User: What chemical problem does this site on a bacterial ABC transporter permease pose for a nanobody?

Model: It mixes strands, loops and helices, with charged residues scattered among greasy ones. A binder has to satisfy exposed backbone groups and cover hydrophobic side chains without burying an unpaired charge. Structures and outcomes here are all computed, with nothing measured in a lab.

User: The target is: MYKIDPAKTELAEEFKANPFGPHSAELQKVLNVMRWEPMEGKHVLVNTVPHKEWCLAQLPGKRGVPVTLHEDVKFTDLGEAEWHIFKIRWKKHTGVELEG

The starting nanobody is: QLQLQESGPGLVKPSETLSLTCTVSGGFDDGGLYSWGWIRQPPGKGLEWIGHIFSSGRAYYNPSLENRVTISVDTSKNQFSLKLSSVTAADTAVYYCARENNIIGLLDEDYSDYRGQGTLVTVSS

In silico complex, binder last:
Amino acid sequence: MYKIDPAKTELAEEFKANPFGPHSAELQKVLNVMRWEPMEGKHVLVNTVPHKEWCLAQLPGKRGVPVTLHEDVKFTDLGEAEWHIFKIRWKKHTGVELEG
Amino acid sequence: QLQLQESGPGLVKPSETLSLTCTVSGGFDDGGLYSWGWIRQPPGKGLEWIGHIFSSGRAYYNPSLENRVTISVDTSKNQFSLKLSSVTAADTAVYYCARENNIIGLLDEDYSDYRGQGTLVTVSS
């Protein structure tokens, strides 16, 4: 399994500058590892108002338990939302916080 | 097999409240991965999203309608509802209920949106 290298912050800078792609081959490996996270407690974005609003959320990993909406963490720009959740996932995989 | 069925009066007088219920059958609620929504299509126009509700009870509405709309859910009856107050002729439309996937990056076809058959509601004296 590909292991995210916390020293390669240029990959995070690439994502911040262009969250929607196209992405370099190595950044794509990073994103694939992040995509394969287990469902329990997985941070996701929920489109709370179509085209206008996105909210940070977490999947419960349990049948019958509602998604947890973090209503204090909302975005009106999807690129900003994608950057926010990328930083959360980077810290989860590397133990290192990204700035910005 | 999942089915969504709209029910309610097809004729509503101006200034009154439009009230519809969606009954969900054959599908198993997956605990809030979906929201349950209402959409409408006025004659000769495109689809307009009205709002949706998560199984937790949290609802979000189209800003253009939010002062007139209430959506509620009764999970014990597998139903959710729409109330639209102070209707005018502009609210005449085919109304659809829907199950919606609003989670970004959940791309499995098992999480696709699903819509009922629709019911015409006419606002007329």

Numbering runs sequentially along each chain, without an antibody scheme. What does I104F+L107S+S112F do in the binder's CDR3?

Model: Ile104 pairs its backbone with target Leu45 and rests against Leu45 and Trp54, while binder Leu107 and Ser112 have no steady partner. The variant is a far poorer predicted binder, with no reliable pose to show which swap is responsible. The start remains the incumbent, the best design so far, on which each variant is built.

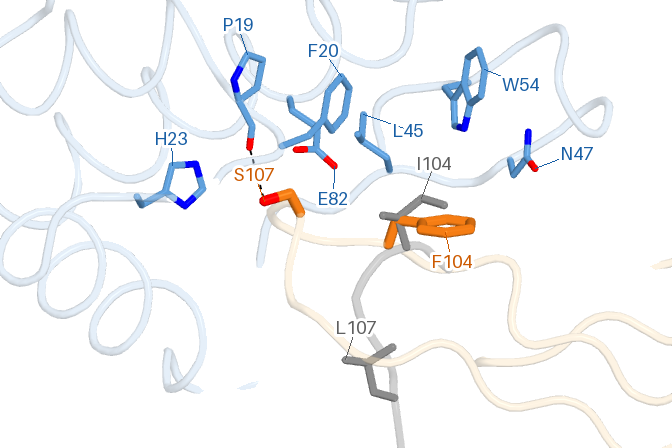
I104F and L107S near target Phe20, Leu45 and Trp54, with old side chains gray, new ones orange and target residues blue. Here and below, any dashes link polar atoms that lie close in one sampled model; some don't hold up in repeat predictions, and the text doesn't count them.

User: What about R58Y in CDR2?

Model: Arg58 touches target Leu69 and forms a salt bridge with Glu71, despite lying near Lys74. The predicted loss is large. Tyrosine keeps the packing but gives up the bridge, and binder Ile104 loses its packing too. The charge pair probably outweighs any repulsion from the lysine.

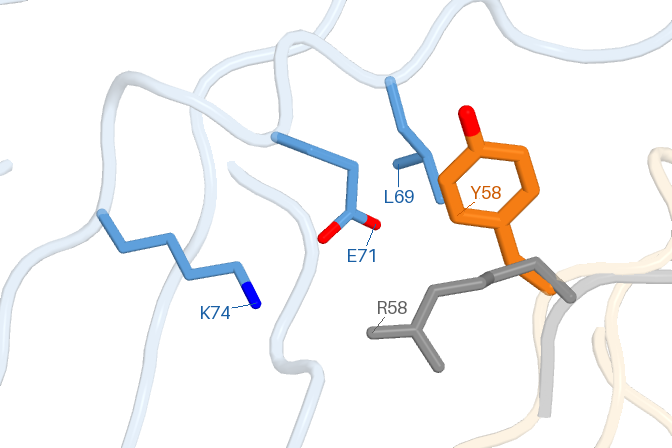
R58Y beside target Leu69, Glu71 and Lys74.

User: And D30W+S55V+Y60K+I103T?

Model: Asp30 in CDR1 pairs with target Arg63, and Ser55 grazes Pro66. Binder Tyr60 covers target Thr48, Val49 and Leu69, while Ile103 meets Val44. This comes out far behind in the prediction, without a dependable pose. Disturbing a salt bridge and hydrophobic packing together may be too much.

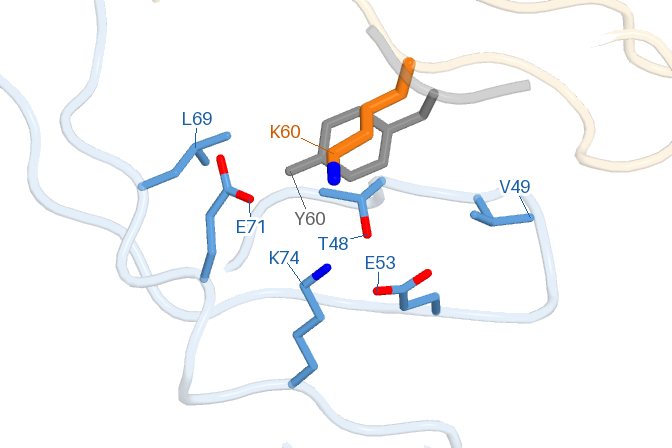
Y60K among target Thr48, Val49 and Leu69.

User: How does S55H+Y60T+N102S+I103F fare?

Model: It changes Ser55, Tyr60 and Ile103 again, along with Asn102, which lies against target Asn47 and bonds to it backbone to backbone. The predicted effect is strongly negative, and the binder's placement is uncertain. Losing the Tyr60 ring is a shared suspect, but neither variant isolates it.

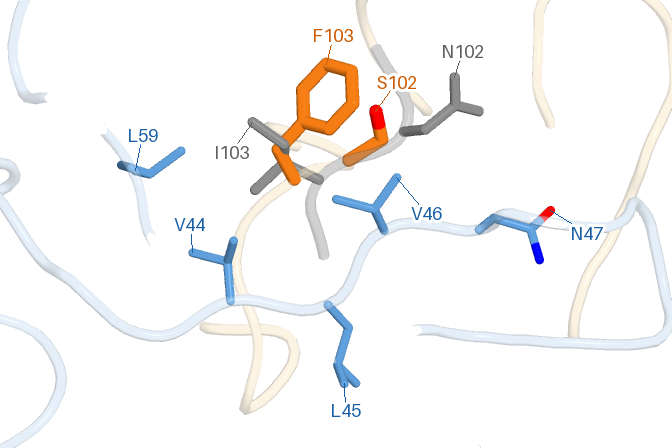
I103F and N102S along target Val44, Val46 and Asn47.

User: What happens with I104F alone?

Model: Replacing the isoleucine that sits on target Leu45 and Trp54 brings a large predicted loss. Phenylalanine keeps the backbone bond and touches target Leu45 and Asn47, but misses Trp54. The ring may fit awkwardly in this version of the loop, even though contacts appear elsewhere.

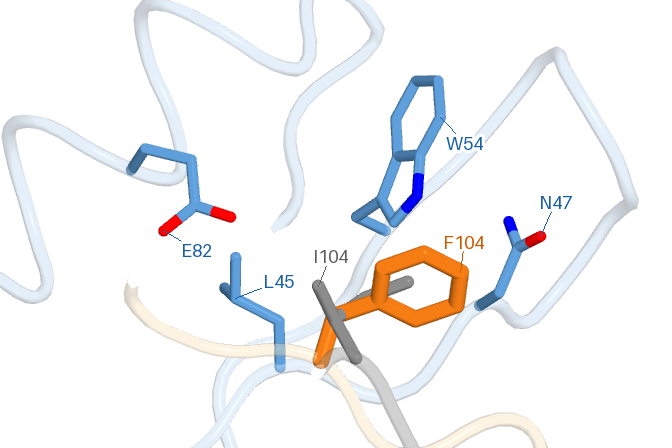
I104F with target Leu45, Asn47 and Trp54.

User: And S55L in CDR2?

Model: Ser55 only brushes target Pro66. The variant is a better predicted binder and becomes the incumbent. Leucine settles against the proline, probably because a longer, nonpolar side chain can cover a ring that serine hardly reaches.

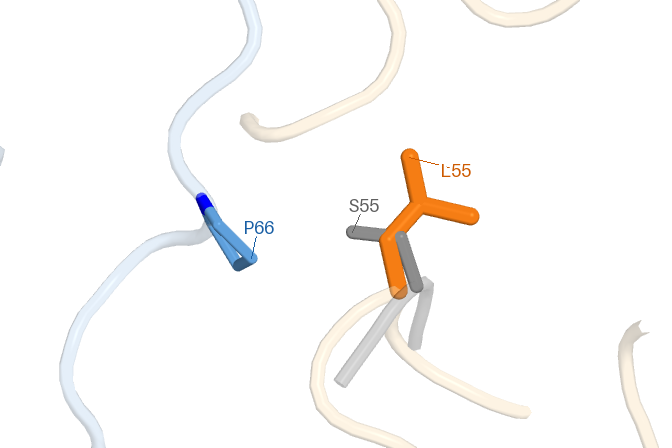
S55L next to target Pro66.

User: What does G32E do in CDR1?

Model: In the incumbent, Gly32 shares a backbone hydrogen bond with target Val67. The swap comes out behind in the prediction. Glutamate touches target Arg63 and Val65 and bonds to the Gly64 backbone, but the Val67 bond goes, and binder Leu55 leaves Pro66. Here the new contacts seem not to repay the lost ones.

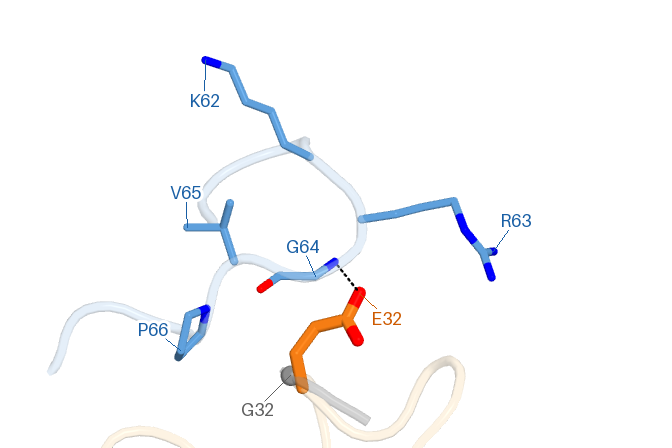
G32E by target Arg63, Gly64 and Val65.

User: How does I104F behave with Leu55 in place?

Model: Ile104 still holds target Leu45 and Trp54, and the predicted effect of replacing it is again strongly negative. The ring keeps those partners and adds target Leu78, while binder Tyr60 slips off Val49. These contacts do not explain so large a drop.

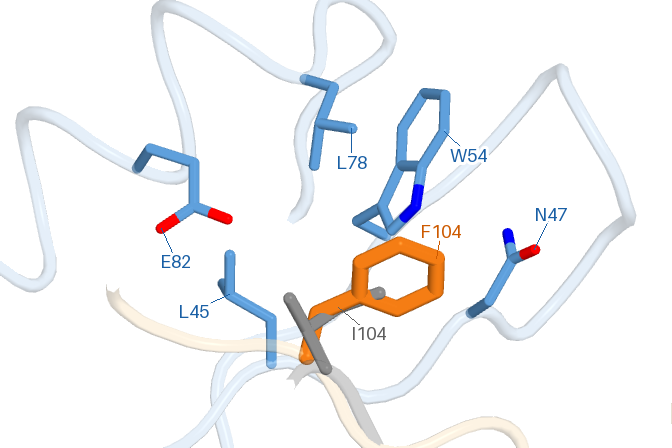
I104F amid target Leu45, Trp54 and Leu78.

User: What about F54M?

Model: Phe54 in CDR2 spans target Val46, Val67 and Leu69. The result is a predicted loss. Methionine merely skims Val46, which suggests that a broad, rigid ring fills this greasy patch better than a slim, flexible chain.

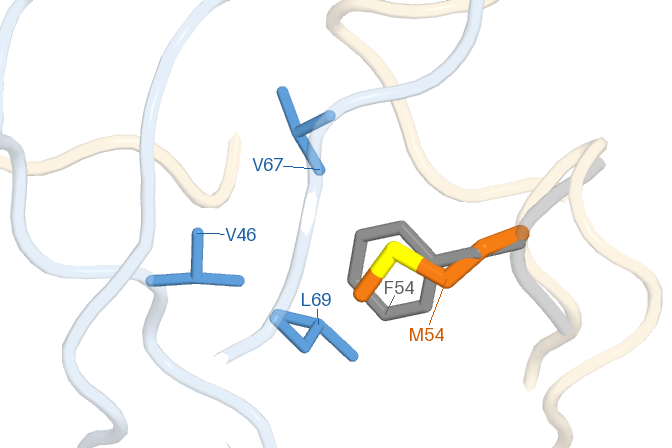
F54M facing target Val46, Val67 and Leu69.

User: And G105D+L107G+E109H?

Model: None of these CDR3 residues has a lasting contact with the target. The variant comes out ahead in the prediction, so all three swaps carry forward. Asp105 forms salt bridges with target Lys42 and Arg89 and touches Val44, the Gly107 backbone bonds to target Glu82, and His109 stays free. Binder Leu106 gains target Leu31 and Met34, although Leu55 and Ile104 lose packing. An acid between two bases, with a flexible glycine nearby, plausibly seats the loop against the helices, but the credit belongs to the set.

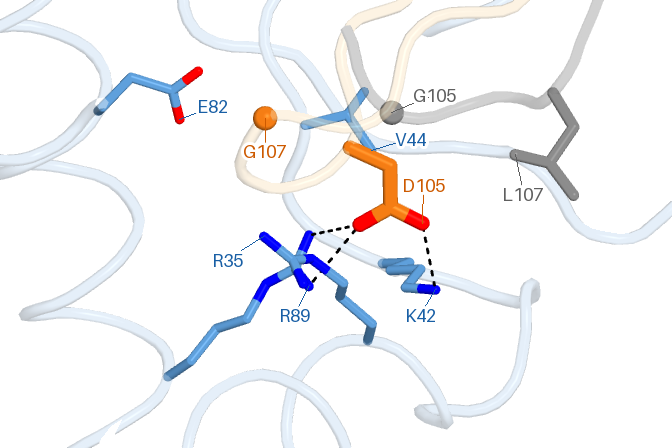
G105D and L107G near target Lys42, Glu82 and Arg89.

User: What does D108P do?

Model: Asp108 in CDR3 now makes a salt bridge with target Arg35. The variant is a poorer predicted binder. Proline meets target Phe20 instead, and CDR1 loses contacts with target Pro60, Arg63 and Val67. The missing charge or a stiffer loop may shift the whole binder.

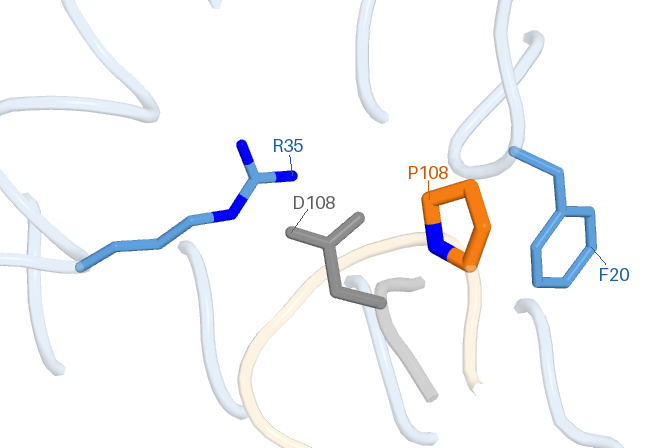
D108P near target Phe20 and Arg35, with the old binder laid onto the new pose.

User: How about Y60A+D105A+G107K+D108E?

Model: Tyr60 lies on target Thr48, Val49 and Leu69, and the other three supply polar links to target Lys42, Arg89, Glu82 and Arg35. A large predicted loss follows, with no trustworthy pose. The alanines strip away a ring and a charge, likely weakening two regions at once.

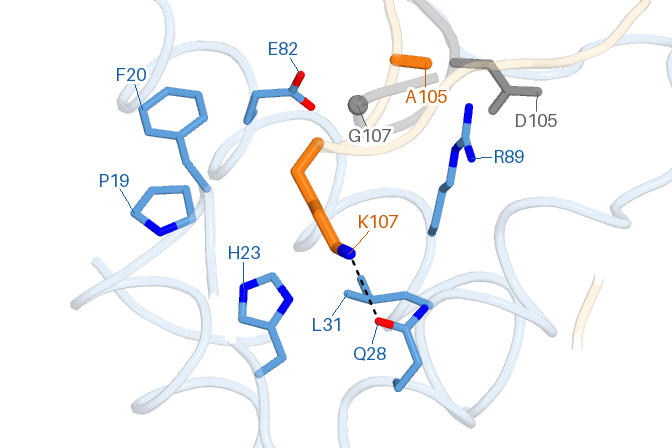
D105A and G107K with target Leu31, Glu82 and Arg89.

User: And H52Y+D105Q+L106I+G107Y?

Model: His52 in CDR2 bonds to the backbone of target Thr48. Leu106 nestles among target Leu31, Met34, Arg35, Ile85, Phe86 and Arg89, flanked by the polar links of binder Asp105 and Gly107. This lands far behind in the prediction, and no clear pose emerges. Lost charge, altered branching and added bulk could each contribute.

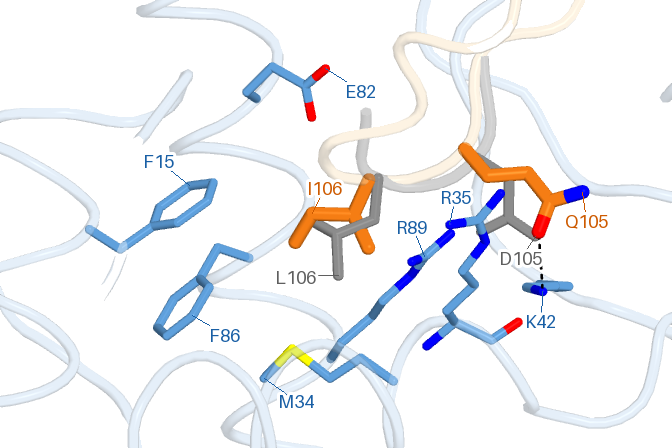
L106I and D105Q among target Met34, Lys42, Phe86 and Arg89.

User: What about G31W+G32E+N102V+I104F?

Model: Gly31 has no steady partner, while Gly32, Asn102 and Ile104 pair with the backbones of target Val67, Asn47 and Leu45, respectively. The predicted effect is positive, making this the incumbent. Trp31 stays free, and Glu32 trades its old bond for target Arg63 and Gly64. Val102 and Phe104 keep their backbone bonds, with the valine on target Val46 and the ring against Leu45, Asn47, Trp54 and Leu78. Binder Asp30 loses its bridge to target Arg63, which binder Asp29 now touches.

G32E and I104F were each predicted losses alone, so context appears to matter. Ile104 had already lost its packing in the remodelled CDR3, perhaps leaving room for a ring, but no swap is isolated here.

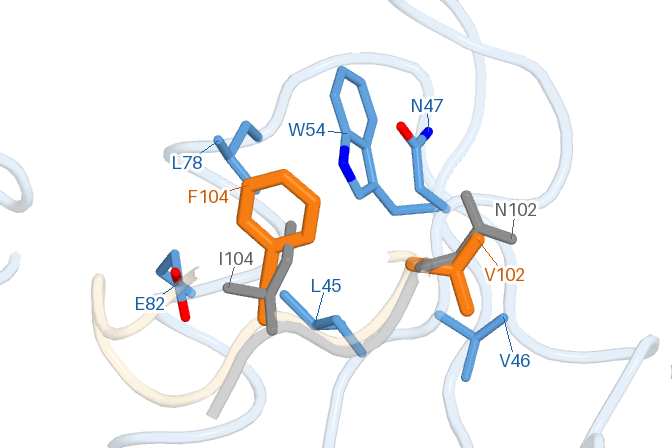
I104F and N102V beside target Leu45, Val46, Trp54 and Leu78.

User: What happens with V102P?

Model: Val102 rests on target Val46 and pairs with the Asn47 backbone. The prediction is about level, and the incumbent keeps valine. Proline preserves both contacts. Since it has no backbone NH, this position presumably bonds through its carbonyl.

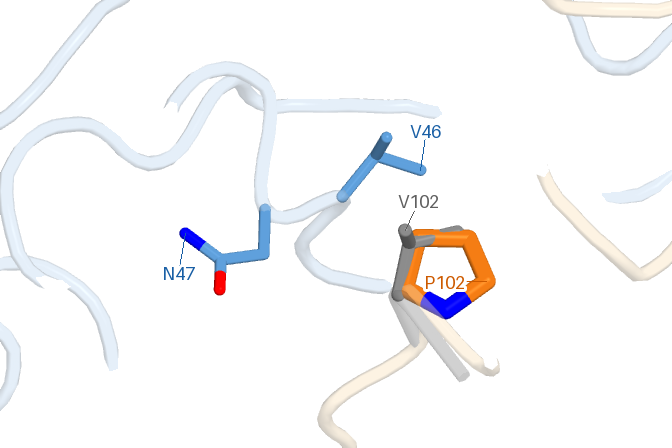
V102P against target Val46 and Asn47.

User: And D105K?

Model: Asp105 bridges target Lys42 and Arg89 and touches Val44. Reversing its charge gives a much poorer predicted binder. Lysine loses both bridges and lies against target Met39, close to the positive Lys42. Attraction has probably turned into repulsion.

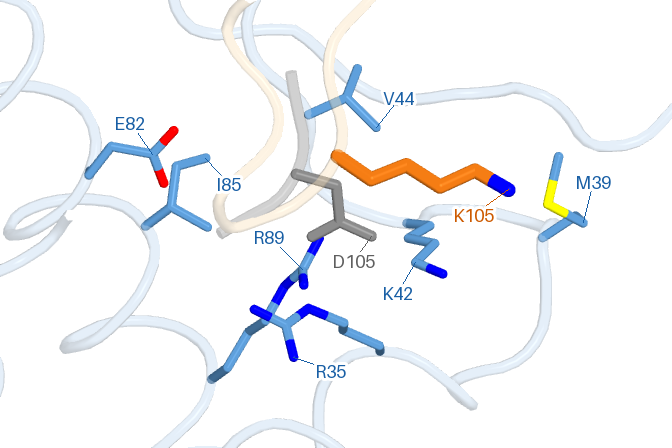
D105K near target Met39, Lys42 and Arg89.

User: How does S56Y fare?

Model: Ser56 in CDR2 sits against target Pro66. The swap comes out far behind in the prediction. Tyrosine keeps that contact and reaches target Leu69, but binder Leu55 comes off Gly64 and Pro66, and binder Leu33 off Met39. The added bulk may push these residues away from the target.

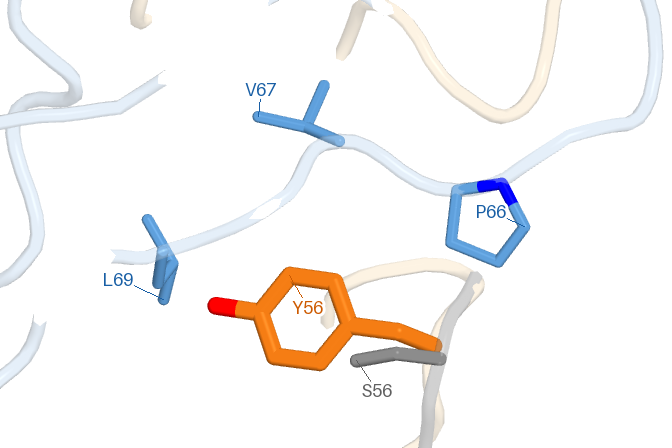
S56Y by target Pro66, Val67 and Leu69.

User: Which design is best overall?

Model: The one carrying G31W+G32E+S55L+N102V+I104F+G105D+L107G+E109H, a far better predicted binder than the start, with a confidently modelled interface.

Its sequence is: QLQLQESGPGLVKPSETLSLTCTVSGGFDDWELYSWGWIRQPPGKGLEWIGHIFLSGRAYYNPSLENRVTISVDTSKNQFSLKLSSVTAADTAVYYCARENVIFDLGDHDYSDYRGQGTLVTVSS

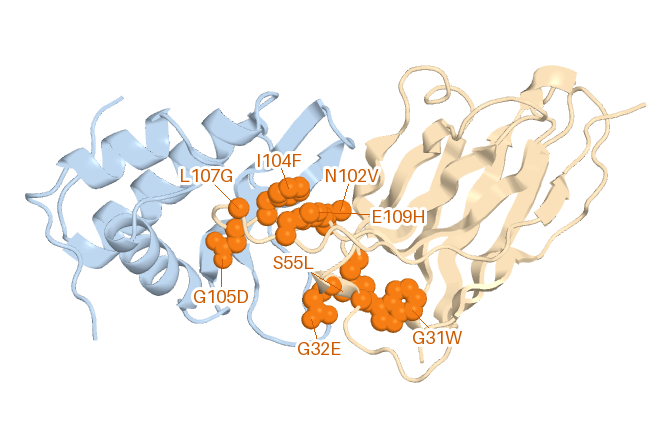
The whole final complex, target pale blue and binder pale orange, with side chains that differ from the start as orange spheres.

User: What does this target want from a binder?

Model: The predictions favor a CDR3 whose backbone pairs with target Asn47 and Leu45 through positions 102 and 104, with nonpolar side chains along that strand. Valine or proline suits 102, while phenylalanine at 104 appears in a gain only alongside other swaps. Next come an acid at 105 for target Lys42 and Arg89, leucine at 106 among the hydrophobic helix residues, and glycine at 107 by target Glu82, though the last two are never varied alone.

In CDR2, they favor an aromatic ring at 54, leucine at 55 over target Pro66, a small residue at 56 and arginine at 58 for target Glu71. Binder Trp49, His52 and Tyr60 cover the target's Thr48 to Pro50 stretch, and CDR1 acids meet target Arg63, although their separate worth in this design is unknown.

They disfavor a positive charge at 105, bulk at 56, proline at 108, giving up the ring at 54 or the charge at 58, and replacing several established side-chain contacts at once.